# Reading the interface of a minibinder for CcmA

The surface this binder covers consists largely of β-strands, with backbone groups available for hydrogen bonding and nonpolar side chains bordered by loops and helices. It belongs to the heme ABC exporter ATP-binding protein CcmA from Rhodobacterales, and the sequence shown may be one domain of that protein.

Target sequence: MDMRVTDLCVARGGLPLLDGVSFALAPGQALILRGPNGSGKTTLLRCLAGLQPARAGQMSFDSESVAYGAHADGLKAQMTVRENLTFWAAVHGLSDIDPALAAFDLVALEQRLAGMLSAGQKRRLGLARLMVTGRPIWLLDEPTVSLDAASVALFAGAV

Starting 64-residue minibinder: MSKVRKLKIPGFTEVLEVDPKDKEAFKSVLLDDAIAENIAEYFANYDFSKRVPILIMPKKKHSQ

Here is the predicted structure of the unmutated complex.
Amino acid sequence: MDMRVTDLCVARGGLPLLDGVSFALAPGQALILRGPNGSGKTTLLRCLAGLQPARAGQMSFDSESVAYGAHADGLKAQMTVRENLTFWAAVHGLSDIDPALAAFDLVALEQRLAGMLSAGQKRRLGLARLMVTGRPIWLLDEPTVSLDAASVALFAGAV
Amino acid sequence: MSKVRKLKIPGFTEVLEVDPKDKEAFKSVLLDDAIAENIAEYFANYDFSKRVPILIMPKKKHSQ
């Protein structure tokens, strides 16, 4: 199924950020959007995920088809890798997380608390979370961010 | 031919379309940092025939 966005208009607090955004993305393709801070990237992703209304335009898909991986909000530091994935699968009425553990090289880490993972391991867990939702469209905000000690503290504080 | 395709979307500096199964092309469009290769490797090994499109918004970290 194609992901199609037509004449989408997006605003933040009444300020138009994007006007007339149109694109289509075929199955199995990735689209990388780059722009300066304040360009409306995060606002666009939130709109596509159904977290805020668009001012205008159409989408060929609904928010139930979208898995949004913008933030650490989905990961619980005091739960194991397996527990985190099981929780998110269950939220979407699913229970099979073993394919996600294998796909993201997390089998050996499954009993590790998420708060004890390295930055790279946390990123793998975040992607595995999207996979266990069973949703076909993935929206990734800043998926290549490197974490240092200060960033880890901020990440943990946000959960 | 289908390595990386540039698109125009108003409001964005650069918009790139790439097949994640093309590991070298996918890695080339992720920001050049220590973990971009790791992410590209995992996406290259995943069966995207069952998934429709992936929208990625990499962070602009440096003087790019």
């Amino acid at each position: 199924m194609d992901m199609r966005v037509t004449d989408l208009c997006v605003a933040r607090g009444g300020l138009p950020l994007l006007d007339g955004v149109s694109f289509a993305l075929a199955p199995g393709q990735a689209l990388i959007l780059r722009g300066p801070n304040g360009s409306g990237k995060t606002t666009l992703l939130r709109c596509l995920a159904g977290l805020q209304p668009a001012r205008a335009g159409q989408m060929s898909f609904d928010s139930e088809s979208v898995a949004y991986g913008a933030h650490a909000d989905g990961l619980k530091a005091q739960m194991t890798v397996r527990e985190n994935l099981t929780f998110w699968a269950a939220v979407h009425g699913l229970s099979d997380i073993d394919p996600a553990l294998a796909a993201f090289d997390l089998v050996a880490l499954e009993q590790r608390l998420a708060g004890m993972l390295s930055a790279g391991q946390k990123r793998r867990l975040g992607l595995a979370r999207l996979m266990v939702t069973g949703r076909p469209i993935w929206l990734l905000d800043e998926p290549t961010v490197s974490l240092d000690a200060a960033s880890v503290a901020l990440f943990a504080g946000a959960v | 031919m289908s390595k990386v395709r540039k698109l125009k979307i108003p409001g964005f500096t650069e918009v790139l379309e790439v097949d994640p199964k093309d590991k070298e092309a996918f890695k080339s469009v992720l920001l050049d940092d220590a973990i971009a290769e790791n992410i590209a490797e995992y996406f290259a090994n995943y069966d995207f025939s069952k998934r429709v499109p992936i929208l990625i918004m990499p962070k602009k970290k440096h003087s790019q």

Nothing here is measured in an experiment: structures and binding outcomes alike are computed. Each candidate makes substitutions in the incumbent, the best binder so far, and is compared with it.

## Candidate 1: F12I, T13Y, R51E

Q: Binder Phe12 lies against target Leu18, Leu33 and Leu44, Thr13 pairs with target Arg34 through backbone hydrogen bonding, and Arg51 rests on target Pro136 and Trp138. Claim: F12I, T13Y and R51E improve predicted binding. Agree or disagree?

A: Disagree; predicted binding is far worse. No reliable pose emerges, so contacts cannot explain the loss.

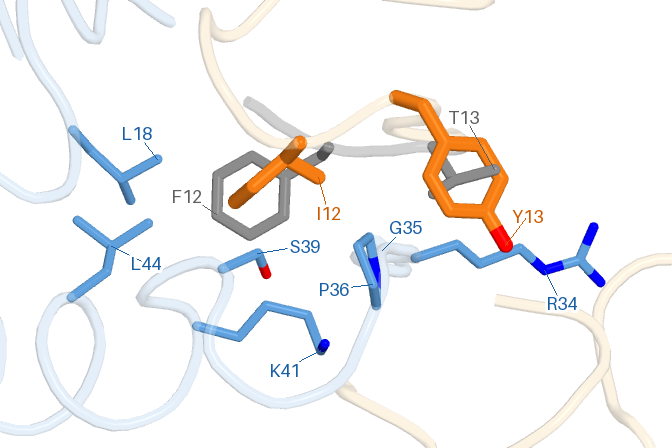
F12I and T13Y, with old side chains gray and new ones orange, beside target Leu18, Arg34, Lys41 and Leu44 in blue. Here and below, any dashes link polar atoms that lie close in one sampled model; the text goes by what most predictions agree on, which may be fewer bonds.

## Candidate 2: V15I, Y42F

Q: Binder Val15 touches target Leu31, and Tyr42 touches target Phe104. What binding outcome do you expect from V15I with Y42F?

A: Likely impaired relative to the incumbent. The chemical changes are modest, but the binder's placement is uncertain and the cause unclear.

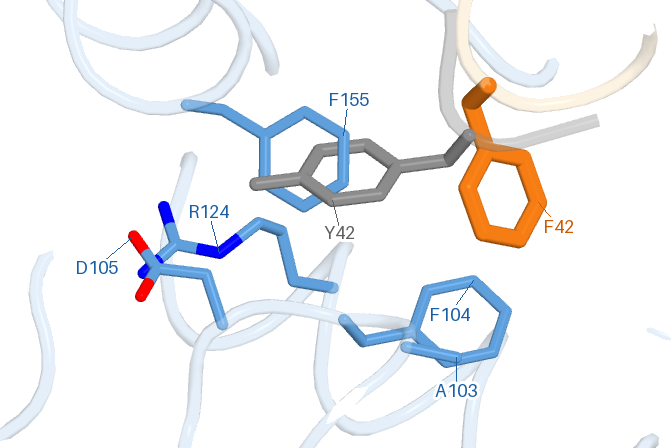
Y42F near target Phe104, Asp105 and Arg124.

## Candidate 3: V15I, V18I, K59N

Q: Binder Val15 meets target Leu31, Val18 pairs with target Ala30, and Lys59 touches target Val145. How will V15I, V18I and K59N affect target engagement?

A: Much weaker engagement is predicted, with no dependable structure to show why.

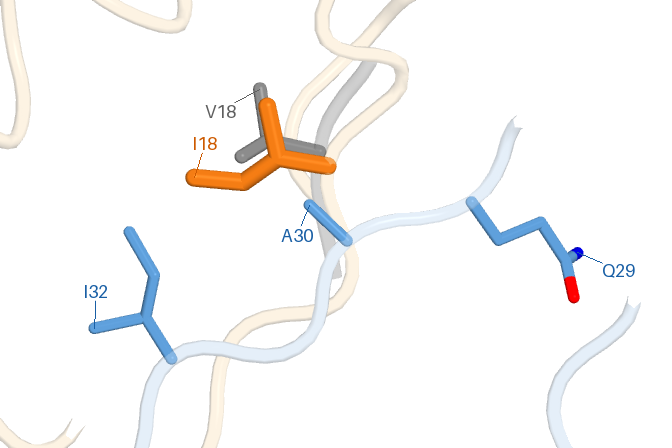
V18I beside target Gln29, Ala30 and Ile32.

## Candidate 4: E17Q, I56A

Q: Binder Glu17 contacts target Leu25 and Gln29, while Ile56 pairs with target Leu31 and Leu33 and touches Pro143. Would you agree that E17Q with I56A should make a better binder?

A: Yes, it is predicted to bind better and becomes the incumbent. Gln17 retains target Leu25. Ala56 takes the place binder Met57 held, against target Lys41 and Leu45 and paired with Leu140 and Glu142. The binder's second strand has thus slipped by one residue, a register that a small side chain may favor.

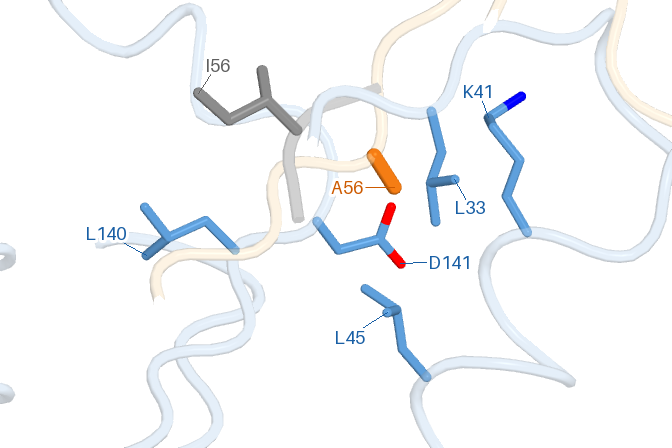
I56A near target Lys41, Leu45 and Leu140, with the old binder laid onto the new pose.

## Candidate 5: L55K, A56I

Q: Binder Leu55 now nestles against target Ile32, Leu140 and Pro143, and Ala56 against target Lys41 and Leu45. How should L55K with A56I compare with the incumbent?

A: Binding is expected to suffer. The pose changes, and neither new residue holds a lasting contact. Charge in a nonpolar site or extra bulk at 56 could be responsible.

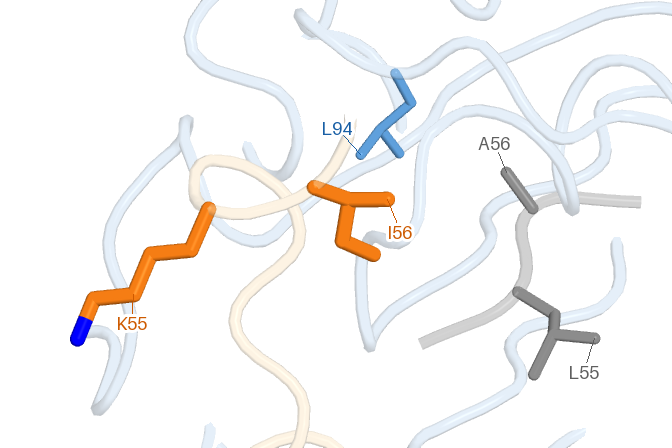
A56I and L55K with target Leu94, the old binder overlaid on the new pose.

## Candidate 6: R51T, P53L

Q: Binder Arg51 leans on target Pro136 and Trp138, while Pro53 touches target Ala30 and pairs with Leu31. What do you predict for engagement after R51T and P53L?

A: Stronger engagement is predicted, and both substitutions carry forward. Thr51 keeps target Trp138, while Leu53 adds pairing with target Gln29 and packing against Trp138 and Leu140. Unlike proline, leucine has a backbone NH to donate, which plausibly helps complete the strand pairing.

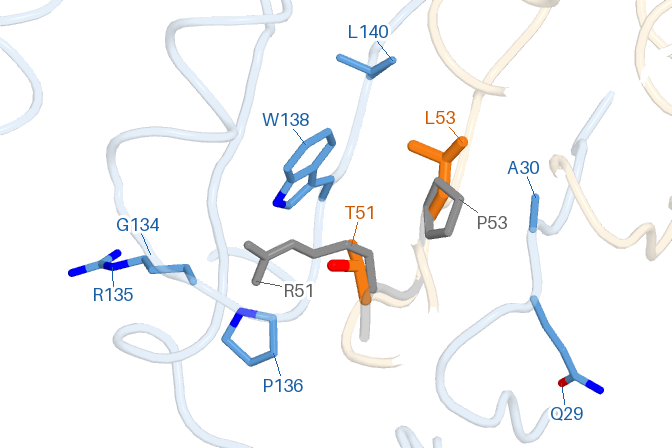
R51T and P53L among target Gln29, Ala30, Trp138 and Leu140.

## Candidate 7: Y46F, T51R, A56D

Q: Binder Tyr46 and Thr51 both touch target Trp138, and Ala56 sits against target Lys41. Claim: Y46F, T51R and A56D beat the incumbent. Agree or disagree?

A: Disagree; modelled binding is far worse. Phe46 adds target Ala103, and Arg51 regains target Pro136. Asp56 forms a salt bridge with target Lys41 but also approaches the acidic Asp141 and Glu142, so repulsion may outweigh attraction.

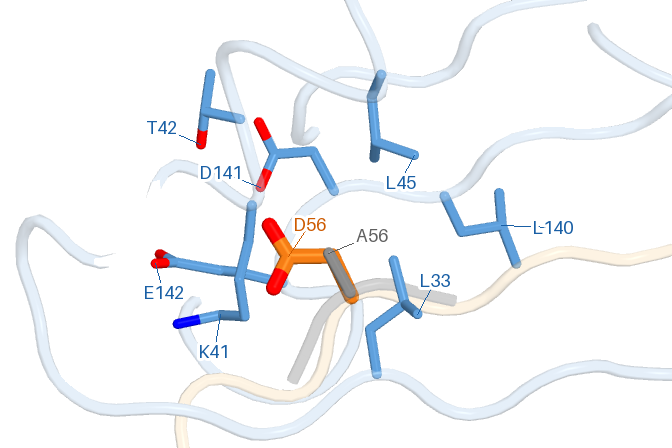
A56D beside target Lys41, Asp141 and Glu142.

## Candidate 8: V15S, V29I, K50N

Q: Binder Val15 covers target Leu31 and Leu33, Val29 meets target Ile32 and Arg34, and Lys50 grazes target Pro27 and Pro136. What is the expected outcome of V15S, V29I and K50N?

A: Binding is expected to be greatly impaired. In a shifted pose, Asn50 hydrogen-bonds to target Gly35, Asn37 and Glu142, but Ile29 loses target Arg34 and Ser15 makes only glancing contact. The new polar bonds may not repay the lost nonpolar packing.

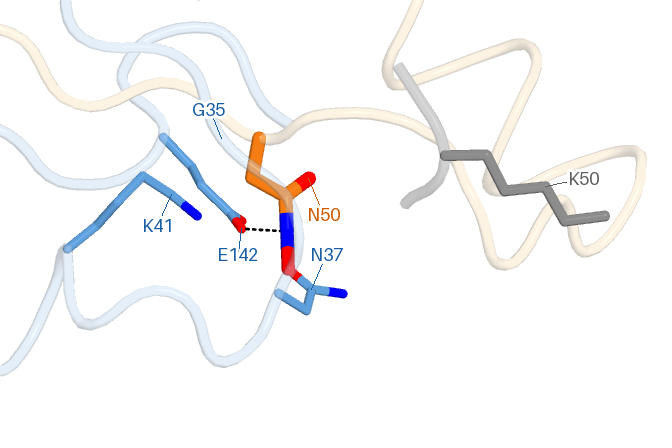
K50N near target Gly35, Asn37 and Glu142, the old binder overlaid on the new pose.

## Candidate 9: L16E, Y46F, I54L

Q: Binder Leu16 pairs with target Ile32, Tyr46 touches target Met131 and Trp138, and Ile54 sits among target Met3, Phe23, Leu33 and Leu139. Will L16E, Y46F and I54L alter engagement?

A: Probably not: the prediction is about equal, and the incumbent stays. All those contacts persist, presumably because position 16 binds through its backbone and the other substitutions preserve ring or aliphatic character.

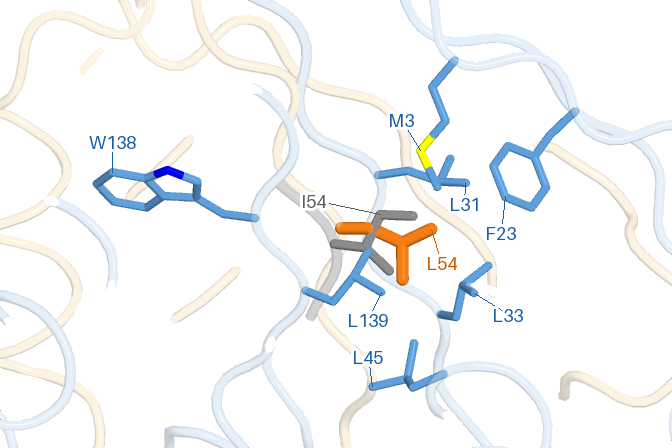
I54L among target Met3, Phe23, Leu33 and Leu139.

## Candidate 10: I9N, L53V

Q: Binder Ile9 rests on target Val21 and Phe23, and Leu53 on target Ala30, Trp138 and Leu140. Do you agree that I9N with L53V should bind better?

A: No; it is predicted to bind far worse. The binder adopts another pose, with Asn9 just brushing target Val21 and Val53 on target Ile32 and Leu140. A polar amide and a shorter side chain may cover the original nonpolar patches poorly.

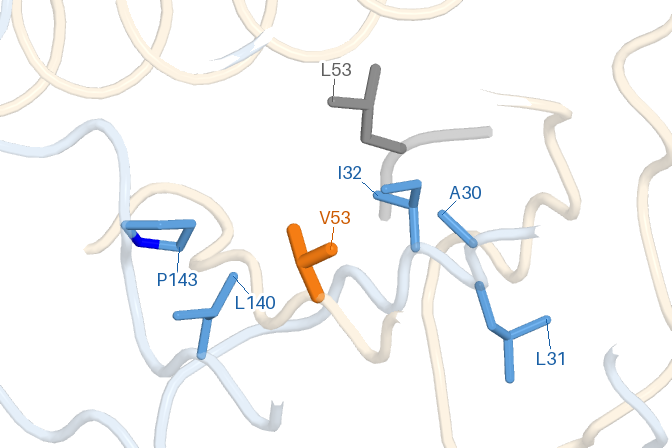
L53V near target Ile32 and Leu140, the old binder overlaid on the new pose.

## Candidate 11: F12Q, V52I, I54M

Q: Binder Phe12 and Ile54 share target Leu33, while Val52 touches target Met3, Leu25 and Pro27. How do you expect F12Q, V52I and I54M to fare?

A: Computed binding falls far below the incumbent's. Losing the aromatic ring may matter, but there is no trustworthy pose to check.

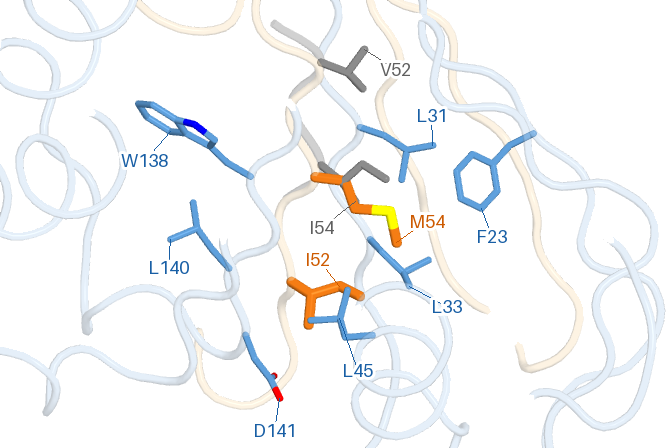
I54M and V52I with target Phe23, Leu31, Leu33 and Trp138.

## Candidate 12: I9Y, V18W

Q: Binder Ile9 contacts target Val21 and Phe23, and Val18 pairs with target Ala30. What follows for engagement from I9Y and V18W?

A: It is predicted to weaken greatly. Tyr9 trades target Phe23 for Ser22, and Trp18 reaches target Val152 and Phe155. The pose shifts and binder Pro20 leaves target Gln29 and Ala30, suggesting that the large rings disturb the surrounding fit.

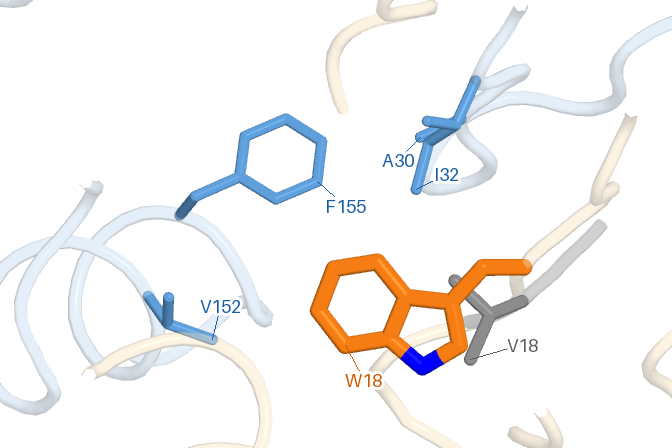
V18W beside target Ala30, Val152 and Phe155.

## Candidate 13: Y46M, V52K, L55M

Q: Binder Tyr46 touches target Met131 and Trp138, Val52 touches target Met3, Leu25 and Pro27, and Leu55 touches target Leu140. Claim: Y46M, V52K and L55M improve on the incumbent. Agree or disagree?

A: Agree; predicted binding is better, and all three are kept. Met46 lies on target Phe104 and Trp138, and Met55 adds target Ile32 and Pro143. Lys52 hydrogen-bonds to the backbone of target Met1 and extends its packing to Ala26 and Ile137. Lysine may suit this site by combining a long nonpolar stem with a polar tip.

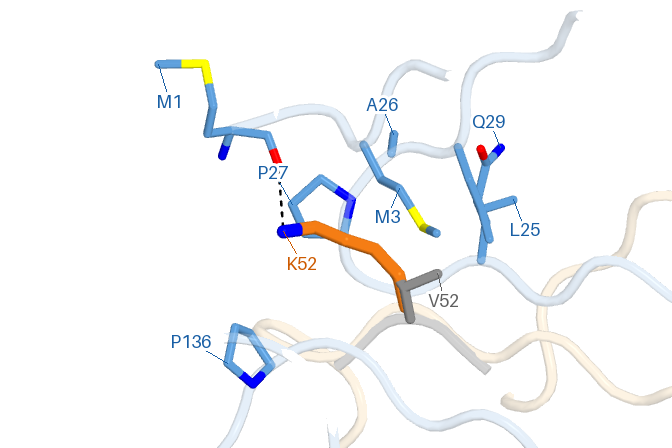
V52K among target Met1, Met3, Leu25 and Pro27.

## Candidate 14: T13D, V29A, L31G

Q: Binder Thr13 and Val29 hydrogen-bond to target Arg34, while binder Leu31 has no consistent partner. What binding outcome do you expect from T13D, V29A and L31G?

A: Improvement is predicted, making this the incumbent. Asp13 and Ala29 keep backbone bonds to target Arg34, which Gly31 only skims, and Asp13 also touches target Gly35. Binder Leu30 gains a backbone bond to that arginine as binder Asp32 loses its salt bridge to it. Smaller side chains may let this stretch settle, though the contacts give no clear cause.

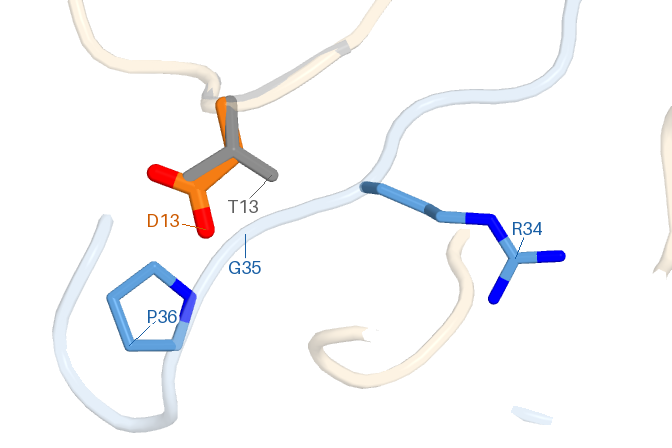
T13D beside target Arg34, Gly35 and Pro36.

## Candidate 15: A29V, F43L, K52V

Q: Binder Ala29 bonds to target Arg34, Phe43 fits among target Phe104, Leu127, Trp138 and Leu140, and Lys52 reaches target Met1. How will engagement respond to A29V, F43L and K52V?

A: The prediction is far weaker engagement. Val29 disengages, Leu43 moves to target Val152, and Val52 relocates to target Lys41 and Leu45. Shortening two well-packed side chains may allow this shift in pose.

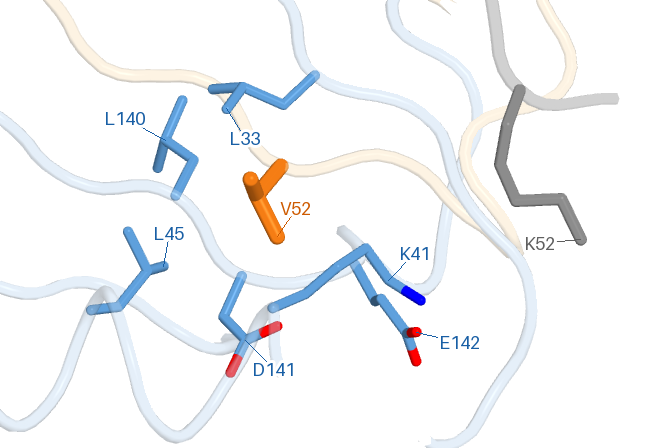
K52V near target Leu33, Lys41 and Leu45, the old binder overlaid on the new pose.

## Candidate 16: D13T, K52I, L53I

Q: Binder Asp13 pairs with target Arg34, Lys52 with target Pro136 and Trp138, and Leu53 with target Gln29 and Leu31. Would you agree that D13T, K52I and L53I should help?

A: No; computed binding is far worse. Thr13 holds target Arg34, but the pose shifts, pairing Ile52 with target Leu33 and Ile53 with target Leu140. Adjacent β-branched residues may favor a less suitable strand register.

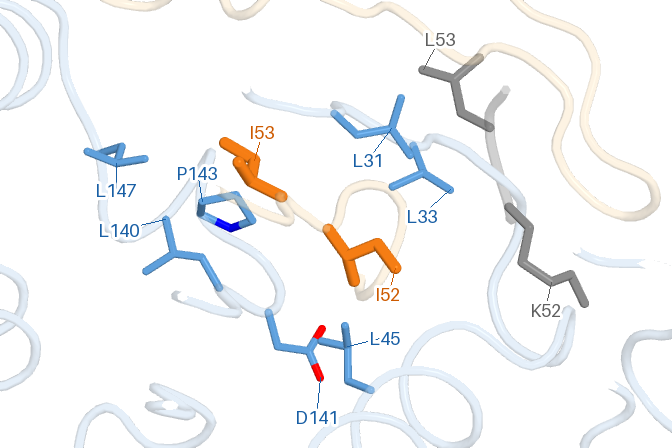
K52I and L53I near target Leu33, Leu45 and Leu140, the old binder overlaid on the new pose.

## Candidate 17: F48Y, K52V

Q: Binder Phe48 rests on target Gly28, and Lys52 spans target Met1, Met3 and Leu25 through Pro27. How should F48Y with K52V compare with the incumbent?

A: Impaired binding is expected. Tyr48 keeps only backbone pairing with target Gly28. Val52 stays in register but loses target Met1, Ala26 and Pro27, among others, which suggests that lysine's reach matters.

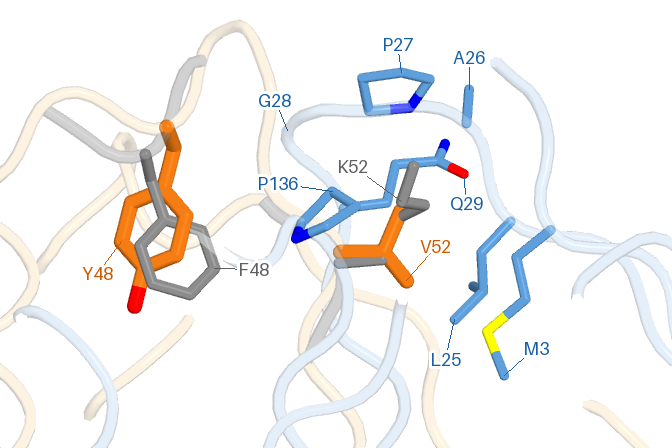
K52V and F48Y with target Met3, Leu25, Pro27 and Gly28.

## Candidate 18: F12I, E14L, F43Y

Q: Binder Phe12 contacts target Leu18, Leu33, Arg34, Lys41 and Leu44, Glu14 forms a salt bridge with target Arg34, and Phe43 sits by target Leu127 and Trp138. What do you predict for F12I, E14L and F43Y?

A: Modelled engagement is much weaker, and the pose shifts. Ile12 retains only target Leu18 and Leu33, Leu14 cannot form the salt bridge, and Tyr43 finds no stable contact, perhaps because its hydroxyl suits that nonpolar site poorly. Any of these could contribute.

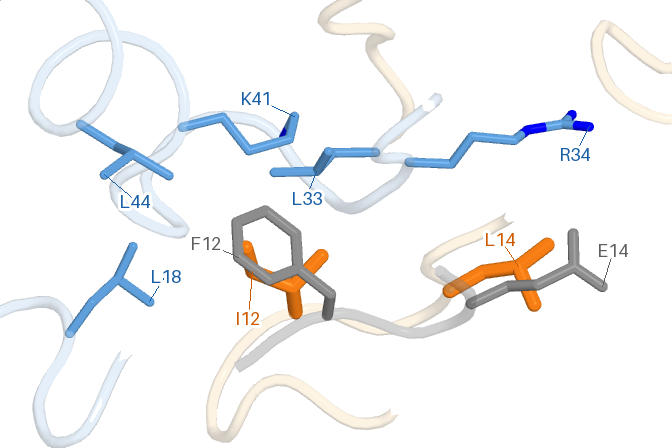
F12I and E14L beside target Leu18, Leu33 and Arg34.

## The resulting design

Candidate 14 is the best overall, predicted to bind far better than the start. It carries T13D, E17Q, V29A, L31G, Y46M, R51T, V52K, P53L, L55M and I56A.

Final sequence: MSKVRKLKIPGFDEVLQVDPKDKEAFKSALGDDAIAENIAEYFANMDFSKTKLIMAMPKKKHSQ

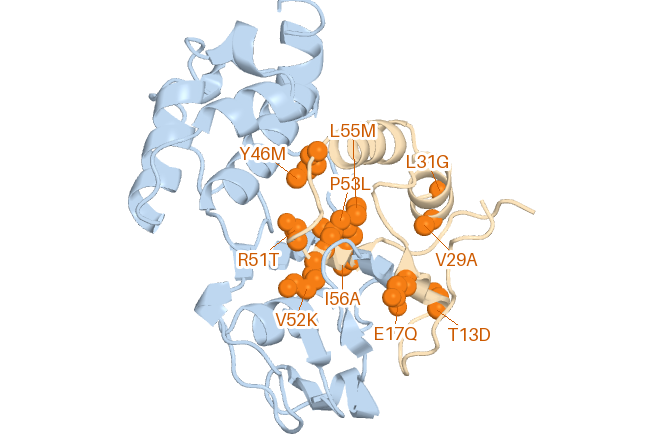
The final complex, with the target pale blue, the binder pale orange and side chains that differ from the start as orange spheres.

## What CcmA wants from a binder

The predictions favor two binder strands paired with the target's backbone. Binder positions 13 to 18 follow target Ala30 through Arg34, while positions 52 to 57 run between the target strands bearing Leu31 and Leu140. Because substitutions always come in groups here, individual side-chain preferences remain inferences.

Along the binder's second strand, the favored pattern is lysine at 52, leucine at 53, isoleucine or leucine at 54, a nonpolar residue such as methionine at 55, and a small, neutral one at 56. Elsewhere, binder Ile9, Phe12, Val15 and Phe43 cover nonpolar patches, and binder Glu14 complements target Arg34. Position 16, which binds through its backbone, appears tolerant.

The predictions disfavor designs that shrink those nonpolar anchors or make them polar, put large rings at 9 and 18, place charge at 55 or 56, or trade binder Lys52 for a shorter, branched residue. Added contacts are favored when they preserve the packing around them and leave both strands well paired.